# A nanobody against the N-terminal face of a fungal oxidoreductase

The surface covered by the starting nanobody comprised the N-terminal tail of an oxidoreductase from leotiomyceta, together with a nearby helix end, loop and strand. All structures and outcomes described here were computed, and none was confirmed by experiment.

Target sequence: MSLPYQKVLLVGATSGIGAALADKLVENGTFVIAAGRRKENLDQFVAKHGNTKAAAAVVDILRLESIPEFAASIIKEHPDLDCVFLNAGV

Starting nanobody: EVQLVESGGGLVQTGDSLRLSCAASGSTSGIEIAAWFRQAPGKQRELVARVNFLDTATYADFAKVRFTISRDTAKQTVYLQMSSLRPEDTAVYYCAVQDMFTDYWGQGTQVTVSS

Backbone model:
Amino acid sequence: MSLPYQKVLLVGATSGIGAALADKLVENGTFVIAAGRRKENLDQFVAKHGNTKAAAAVVDILRLESIPEFAASIIKEHPDLDCVFLNAGV
Amino acid sequence: EVQLVESGGGLVQTGDSLRLSCAASGSTSGIEIAAWFRQAPGKQRELVARVNFLDTATYADFAKVRFTISRDTAKQTVYLQMSSLRPEDTAVYYCAVQDMFTDYWGQGTQVTVSS
């Protein structure tokens, strides 16, 4: 018996290790909110998996003043969020 | 490492209420998900209710009206308020938590509802 994550936010989801992690989480049945700077790459991730299994969210973590508003919008849209992953390779 | 201890079970009558408690101890800095499961004799263990770190709860269909999950993070405690109990609610009730990809389970507390 397990208690799996159902929905996660993954910052840095469109390159390298983050993209592979995002794909693996979706394949294992976790809804993934892919977040990063490049909307086109995020949209390709959503198109690949479908909008019932993935979502996109644009954020620039170098713009620190925008992070509280981004977090608030994510929580409002996804109150069922279970976890946030920060991929340092973004 | 997290240890979970359930309490509040017992023998009650149809229509009664009970509140189950689950006290968490040990290294508990990041419990992301808490849940109650139950297992009746000869049945598979089933989810009753779960609550995430944002206090959003979801319930099994049989529990939606009669049961409420809640948590007190200051006390590291998870609760299940059960109302309008029925004989079919008779089971061992288990507390479970998810902390950084690791599931922790309590040993269970018996709830018996007599007609």

Residues are numbered sequentially along each chain, without an antibody numbering scheme. Each step edited the binder and was compared with the reference, the best design up to that point.

## 1. Phe53Val and Leu54Ile

Carrying Phe53Val and Leu54Ile, the nanobody was predicted to bind far more weakly than the reference. In CDR2, Phe53 had rested on target Leu81 and Asp82, and Leu54 on Ile75 and Pro79. The variant had no reliable pose; its β-branched side chains may have fitted this patch poorly.

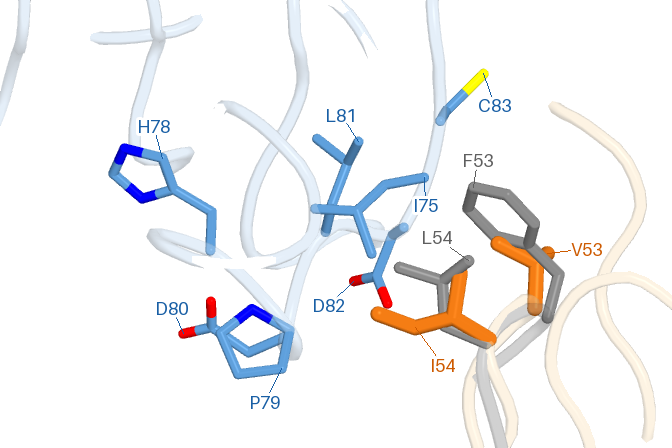
Phe53Val and Leu54Ile overlaid on the reference pose near target Ile75, Pro79 and Leu81, with old side chains gray, new ones orange and target residues blue. Dashes in these pictures mark polar contacts in a single prediction; the description keeps to bonds found in a majority of the models.

## 2. Ile33Gly and Arg50Tyr

Once Ile33Gly and Arg50Tyr were made, the modelled grip was far looser. Ile33 in CDR1 had contacted target Leu3, Tyr5 and Asp82, while Arg50 in CDR2 hydrogen-bonded to Gln6 and formed a salt bridge with Asp82. Losing either bulk or charge could explain why no dependable pose emerged.

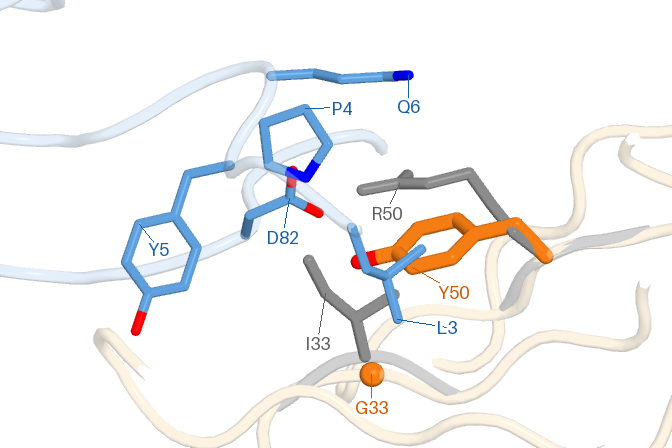
Ile33Gly and Arg50Tyr overlaid on the reference pose near target Leu3, Gln6 and Asp82.

## 3. Ala96Val and Gln98Met

If tested, Ala96Val with Gln98Met would be expected to come out level with the reference, which was retained. In CDR3, Val96 met target Leu3 more fully, and Met98 added contact with Pro4 but lost glutamine's hydrogen bond to the Leu3 backbone. Gains and losses possibly cancelled.

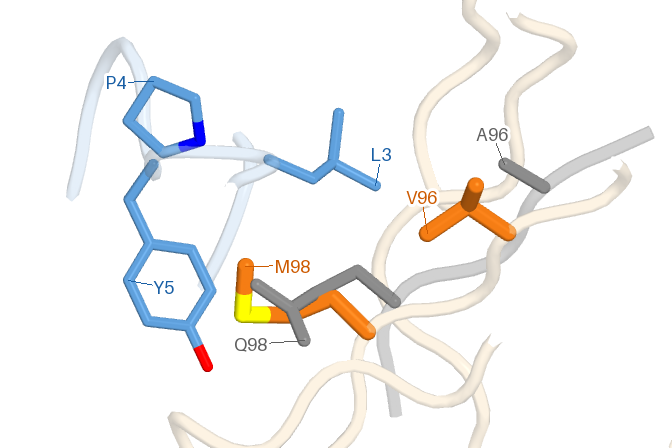
Ala96Val and Gln98Met beside target Leu3, Pro4 and Tyr5.

## 4. Ala96Ser and Asp103Gln

With Ala96Ser and Asp103Gln, the binder was predicted to grip worse. Ala96 had only grazed target Leu3, whereas Asp103 in CDR3 lay against Ser2 and Leu3 and hydrogen-bonded to the latter's backbone. The variant's placement was uncertain, so contacts could not identify the responsible edit.

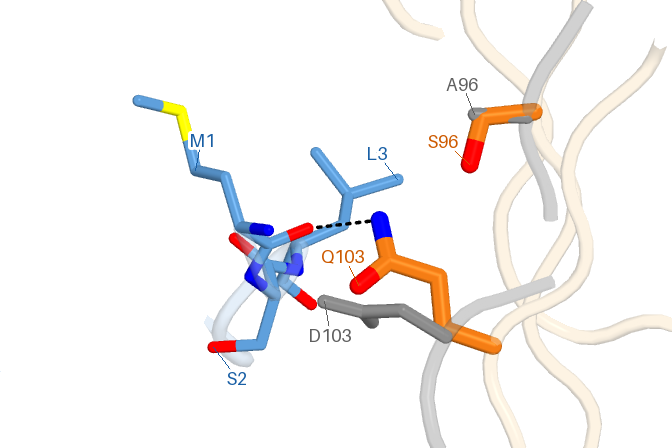
Ala96Ser and Asp103Gln beside target Met1, Ser2 and Leu3.

## 5. Glu32Ser and Ile33Leu

The affinity of the Glu32Ser, Ile33Leu variant was estimated to be far higher, and it became the reference. Glu32 had hydrogen-bonded to target Tyr5; the shorter serine bonded to the Asp82 backbone instead. Leu33 kept isoleucine's partners. Binder Met100 gained contact with target Phe85, while Phe101 lost its backbone bond to Tyr5. Removing an acid near Asp82 may have helped, although neither edit was isolated.

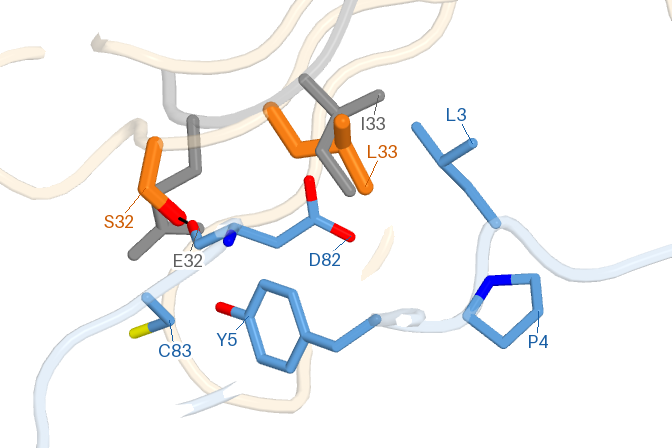
Glu32Ser and Ile33Leu near target Leu3, Tyr5 and Asp82.

## 6. Leu33Ala and Asp99Leu

Carrying Leu33Ala and Asp99Leu, the nanobody was probably a far weaker binder, and it could not be placed reliably. Asp99 in CDR3 had scarcely reached target Tyr5, but Leu33 had bridged Leu3, Tyr5 and Asp82. Alanine, like glycine earlier, was plausibly too small for that space.

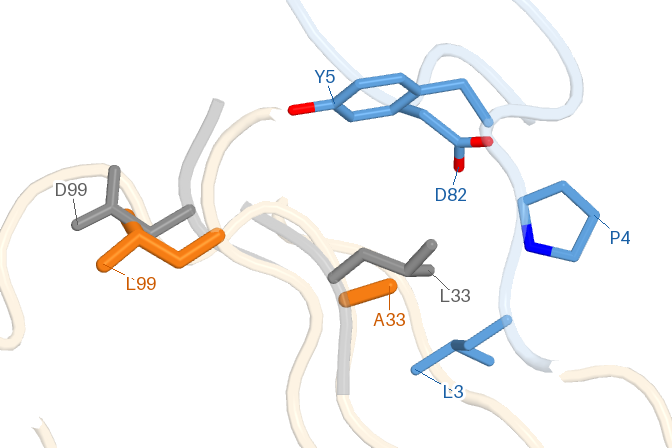
Leu33Ala and Asp99Leu near target Leu3, Tyr5 and Asp82.

## 7. Phe53Arg and Ala96Pro

Once Phe53Arg and Ala96Pro were introduced, the predicted hold loosened greatly, with no settled pose. Arginine replaced the ring lying on target Leu81 and Asp82, and proline may have distorted the base of CDR3, near target Leu3. A positive charge close to Asp82 was apparently insufficient compensation.

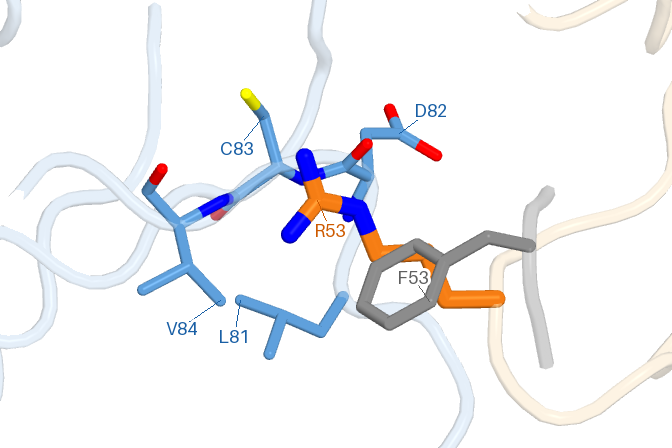
Phe53Arg overlaid on the reference pose near target Leu81 and Asp82.

## 8. Leu54Ile and Thr56Ile

Leu54Ile with Thr56Ile was expected to fall far behind the reference. Thr56 in CDR2 had touched target Pro79 and hydrogen-bonded to its backbone, which isoleucine's side chain cannot do. No trustworthy pose was found. As Leu54Ile had now appeared in both this variant and the first, leucine's shape perhaps mattered against target Ile75 and Pro79.

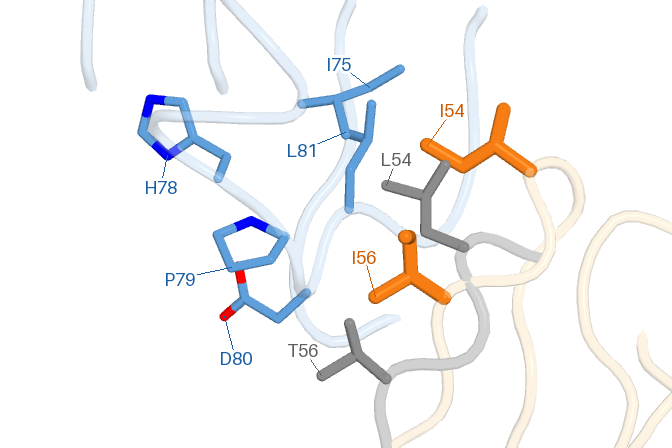
Leu54Ile and Thr56Ile near target Ile75 and Pro79.

## 9. Thr56Tyr and Asp103Gln

With Thr56Tyr and Asp103Gln, the binder was modelled to grip better, and both edits were carried forward. Tyr56 gave up threonine's hydrogen bond but spread across target Pro79 and Asp80; aromatic rings commonly stack well on proline. Gln103 kept the bond to the Leu3 backbone and added packing against Ser2 and Leu3. Binder Arg50 gained a bond to the Pro4 backbone, while Gln98 lost contact with Leu3.

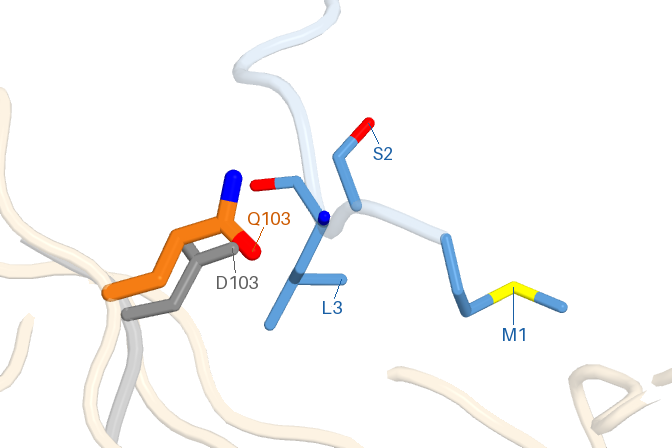
Asp103Gln beside target Met1, Ser2 and Leu3.

## 10. Arg50His and Asn52Val

Affinity was estimated to be far lower with Arg50His and Asn52Val, and the pose was unresolved. Arg50 had engaged target Pro4, Gln6 and Asp82, and Asn52 in CDR2 had hydrogen-bonded to the backbone of Pro79 and Leu81. Histidine is shorter and mostly neutral, and valine is nonpolar, so this network was probably disrupted.

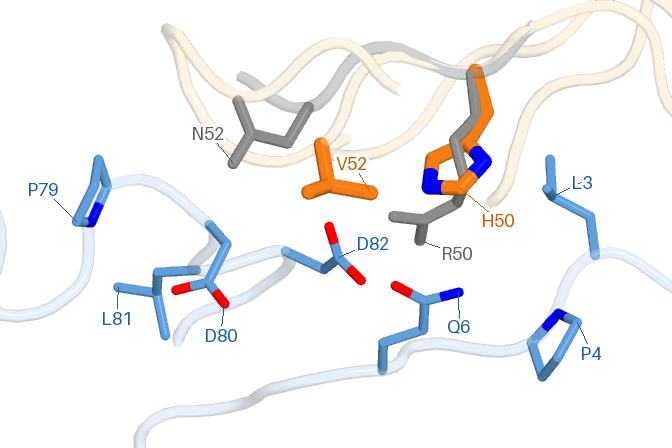
Arg50His and Asn52Val overlaid on the reference pose near target Gln6, Pro79 and Asp82.

## 11. Leu33Ile and Phe101Ser

Carrying Leu33Ile and Phe101Ser, the design was predicted to bind much more weakly. Ile33 kept leucine's partners, but Ser101 in CDR3 made no lasting contact where phenylalanine had met target Phe85. Binder Asn52 also stopped packing against Leu81 and Asp82. The missing ring was a plausible cause, though the return to isoleucine may have contributed.

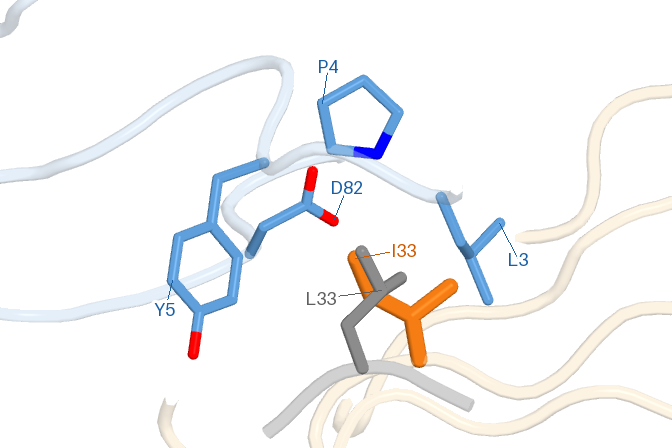
Leu33Ile near target Leu3, Tyr5 and Asp82.

## 12. Arg50Phe and Met100Tyr

Once Arg50Phe and Met100Tyr were made, the computed grip slackened greatly, and no pose was credible. Phenylalanine could supply neither arginine's hydrogen bonds nor its salt bridge with target Asp82. Met100 had lain against target Phe85, its backbone bonded to Tyr5; whether tyrosine could fit there remained unknown.

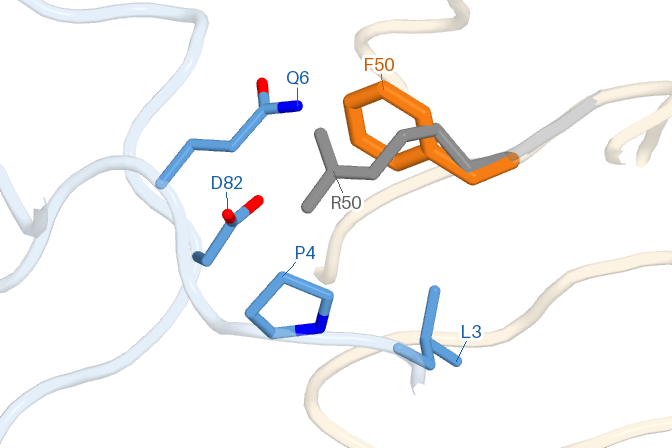
Arg50Phe overlaid on the reference pose near target Pro4, Gln6 and Asp82.

## 13. Arg50Asn and Phe101Leu

If tested, Arg50Asn with Phe101Leu would be expected to trail the reference widely. Asparagine can hydrogen-bond but lacks the reach and charge that suited target Asp82, and leucine removed the aromatic partner of target Phe85. Without a reliable pose, both explanations remained inferences.

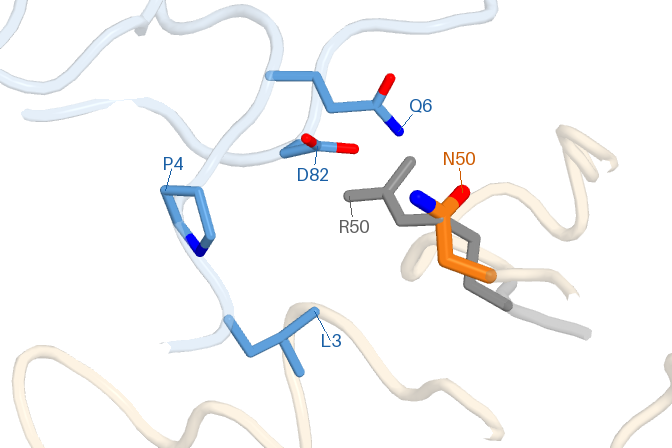
Arg50Asn near target Pro4, Gln6 and Asp82.

## 14. Ser32Leu and Val97Ala

With Ser32Leu and Val97Ala, the predicted grip was far worse and the placement uncertain. In the current reference, Ser32 hydrogen-bonded to target Tyr5 and touched Cys83, a site where leucine may have been too bulky and nonpolar. Val97 only brushed target Leu3, but might have supported CDR3.

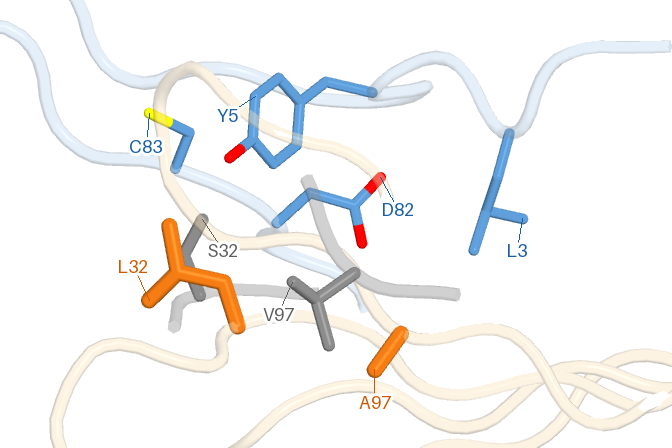
Ser32Leu and Val97Ala near target Leu3, Tyr5 and Cys83.

## 15. Arg50Tyr and Leu54Phe

The Arg50Tyr, Leu54Phe variant had a far lower estimated affinity and no convincing pose. Tyrosine again removed the salt bridge to target Asp82, which alone might have sufficed. Phenylalanine could also have crowded target Ile75 and Pro79, where leucine had sat.

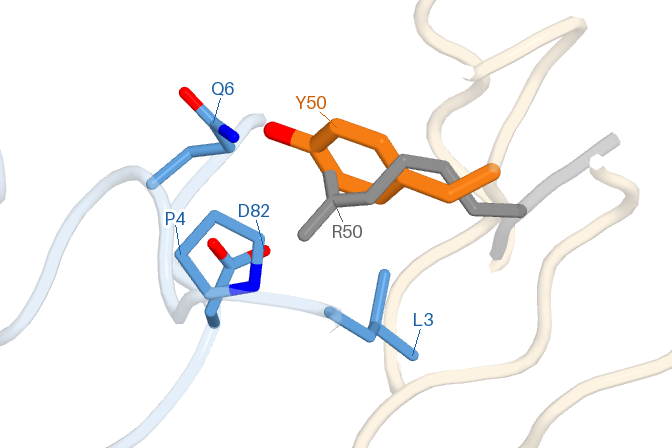
Arg50Tyr near target Pro4, Gln6 and Asp82.

## 16. Leu33Phe and Asp99Glu

Carrying Leu33Phe and Asp99Glu, the nanobody was probably a much weaker binder. Phe33 added target Pro4 to leucine's contacts, while Glu99 stayed marginal to Tyr5. However, binder Ala35 lost target Leu3, Arg50 lost its bond to Pro4, and Asn52 stopped packing against Leu81. The larger ring seemed to displace its neighbours.

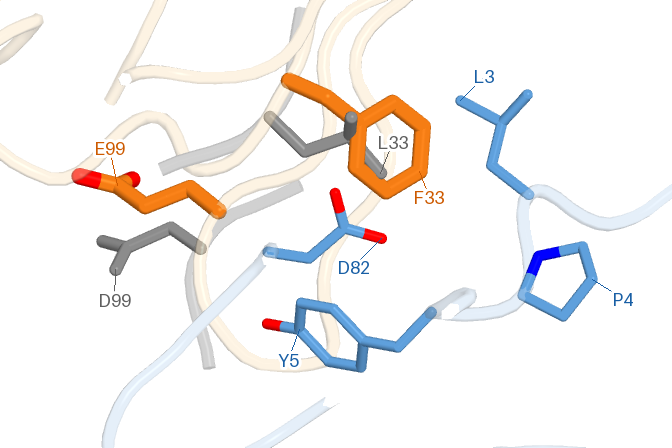
Leu33Phe and Asp99Glu near target Leu3, Pro4 and Tyr5.

## 17. Gln98Val and Met100Val

Once Gln98Val and Met100Val were made, the modelled grip was about as tight as that of the reference, which was kept. Val98 touched target Leu3 as well as Tyr5. Val100 preserved the backbone bond to Tyr5 but no longer reached Phe85, so one hydrophobic contact may have offset the other.

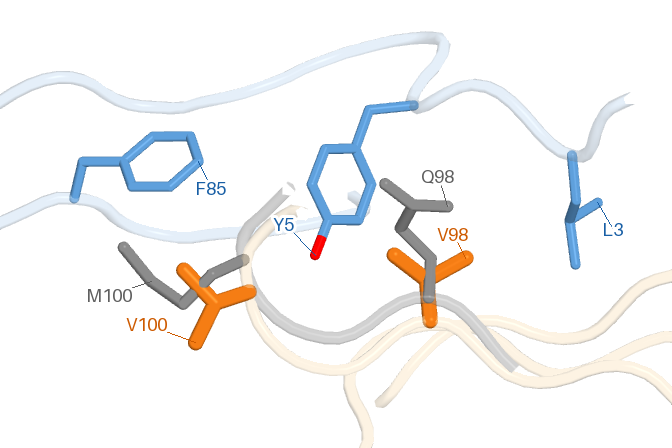
Gln98Val and Met100Val near target Leu3, Tyr5 and Phe85.

## 18. Gln98Lys and Gln103Asp

Gln98Lys with Gln103Asp was expected to come out ahead, and the variant became the reference. Whereas Gln98 had touched only target Tyr5, Lys98 also lay along Leu3 and hydrogen-bonded to its backbone. Asp103 kept its own bond to Leu3 but lost Ser2, which binder Trp105 picked up. Lysine's long hydrocarbon stem and terminal donor plausibly suited the extended tail, though its contribution was not isolated.

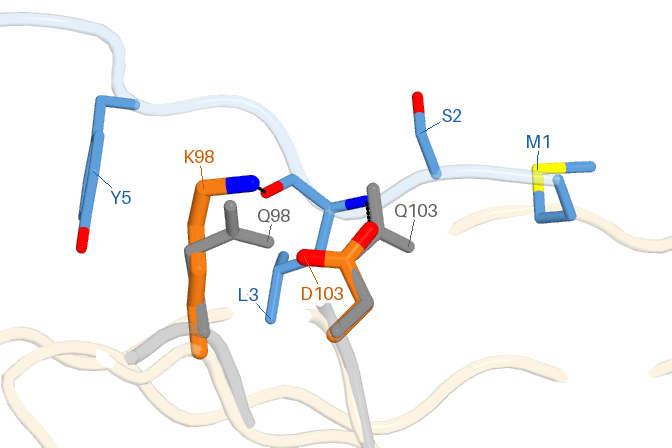
Gln98Lys and Gln103Asp beside target Ser2, Leu3 and Tyr5.

## What the predictions favored

The best design came from step 18 and differed from the start by Glu32Ser, Ile33Leu, Thr56Tyr and Gln98Lys. It was predicted to bind far better than the starting nanobody, with a confidently modelled interface.

Final nanobody: EVQLVESGGGLVQTGDSLRLSCAASGSTSGISLAAWFRQAPGKQRELVARVNFLDYATYADFAKVRFTISRDTAKQTVYLQMSSLRPEDTAVYYCAVKDMFTDYWGQGTQVTVSS

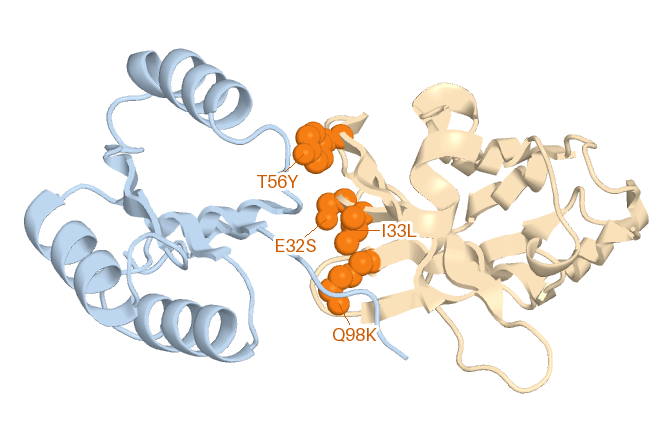
The final complex, with the target pale blue, the binder pale orange and side chains differing from the start as orange spheres.

Because edits came in pairs, individual preferences remained inferences. Along the target's tail, the predictions favored a medium aliphatic residue, leucine, at binder position 33, beside a small polar residue at 32. Lys98 and Asp103 bonded to the target's Leu3 backbone, and framework Phe37, Arg45 and Trp105 enclosed Met1. Position 98 appeared comparatively tolerant.

Around the target's loop, the favored binder residues were arginine at 50 for Gln6 and Asp82, asparagine at 52 for the exposed backbone, leucine at 54 for Ile75, and aromatic rings at 53 and 56 for Leu81 and Pro79. Another ring at 101 covered target Leu21 and Phe85.

The predictions argued against replacing Arg50, placing tiny or aromatic side chains at 33, enlarging Ser32 to leucine, introducing β-branching at 54, or removing the rings at 53 and 101.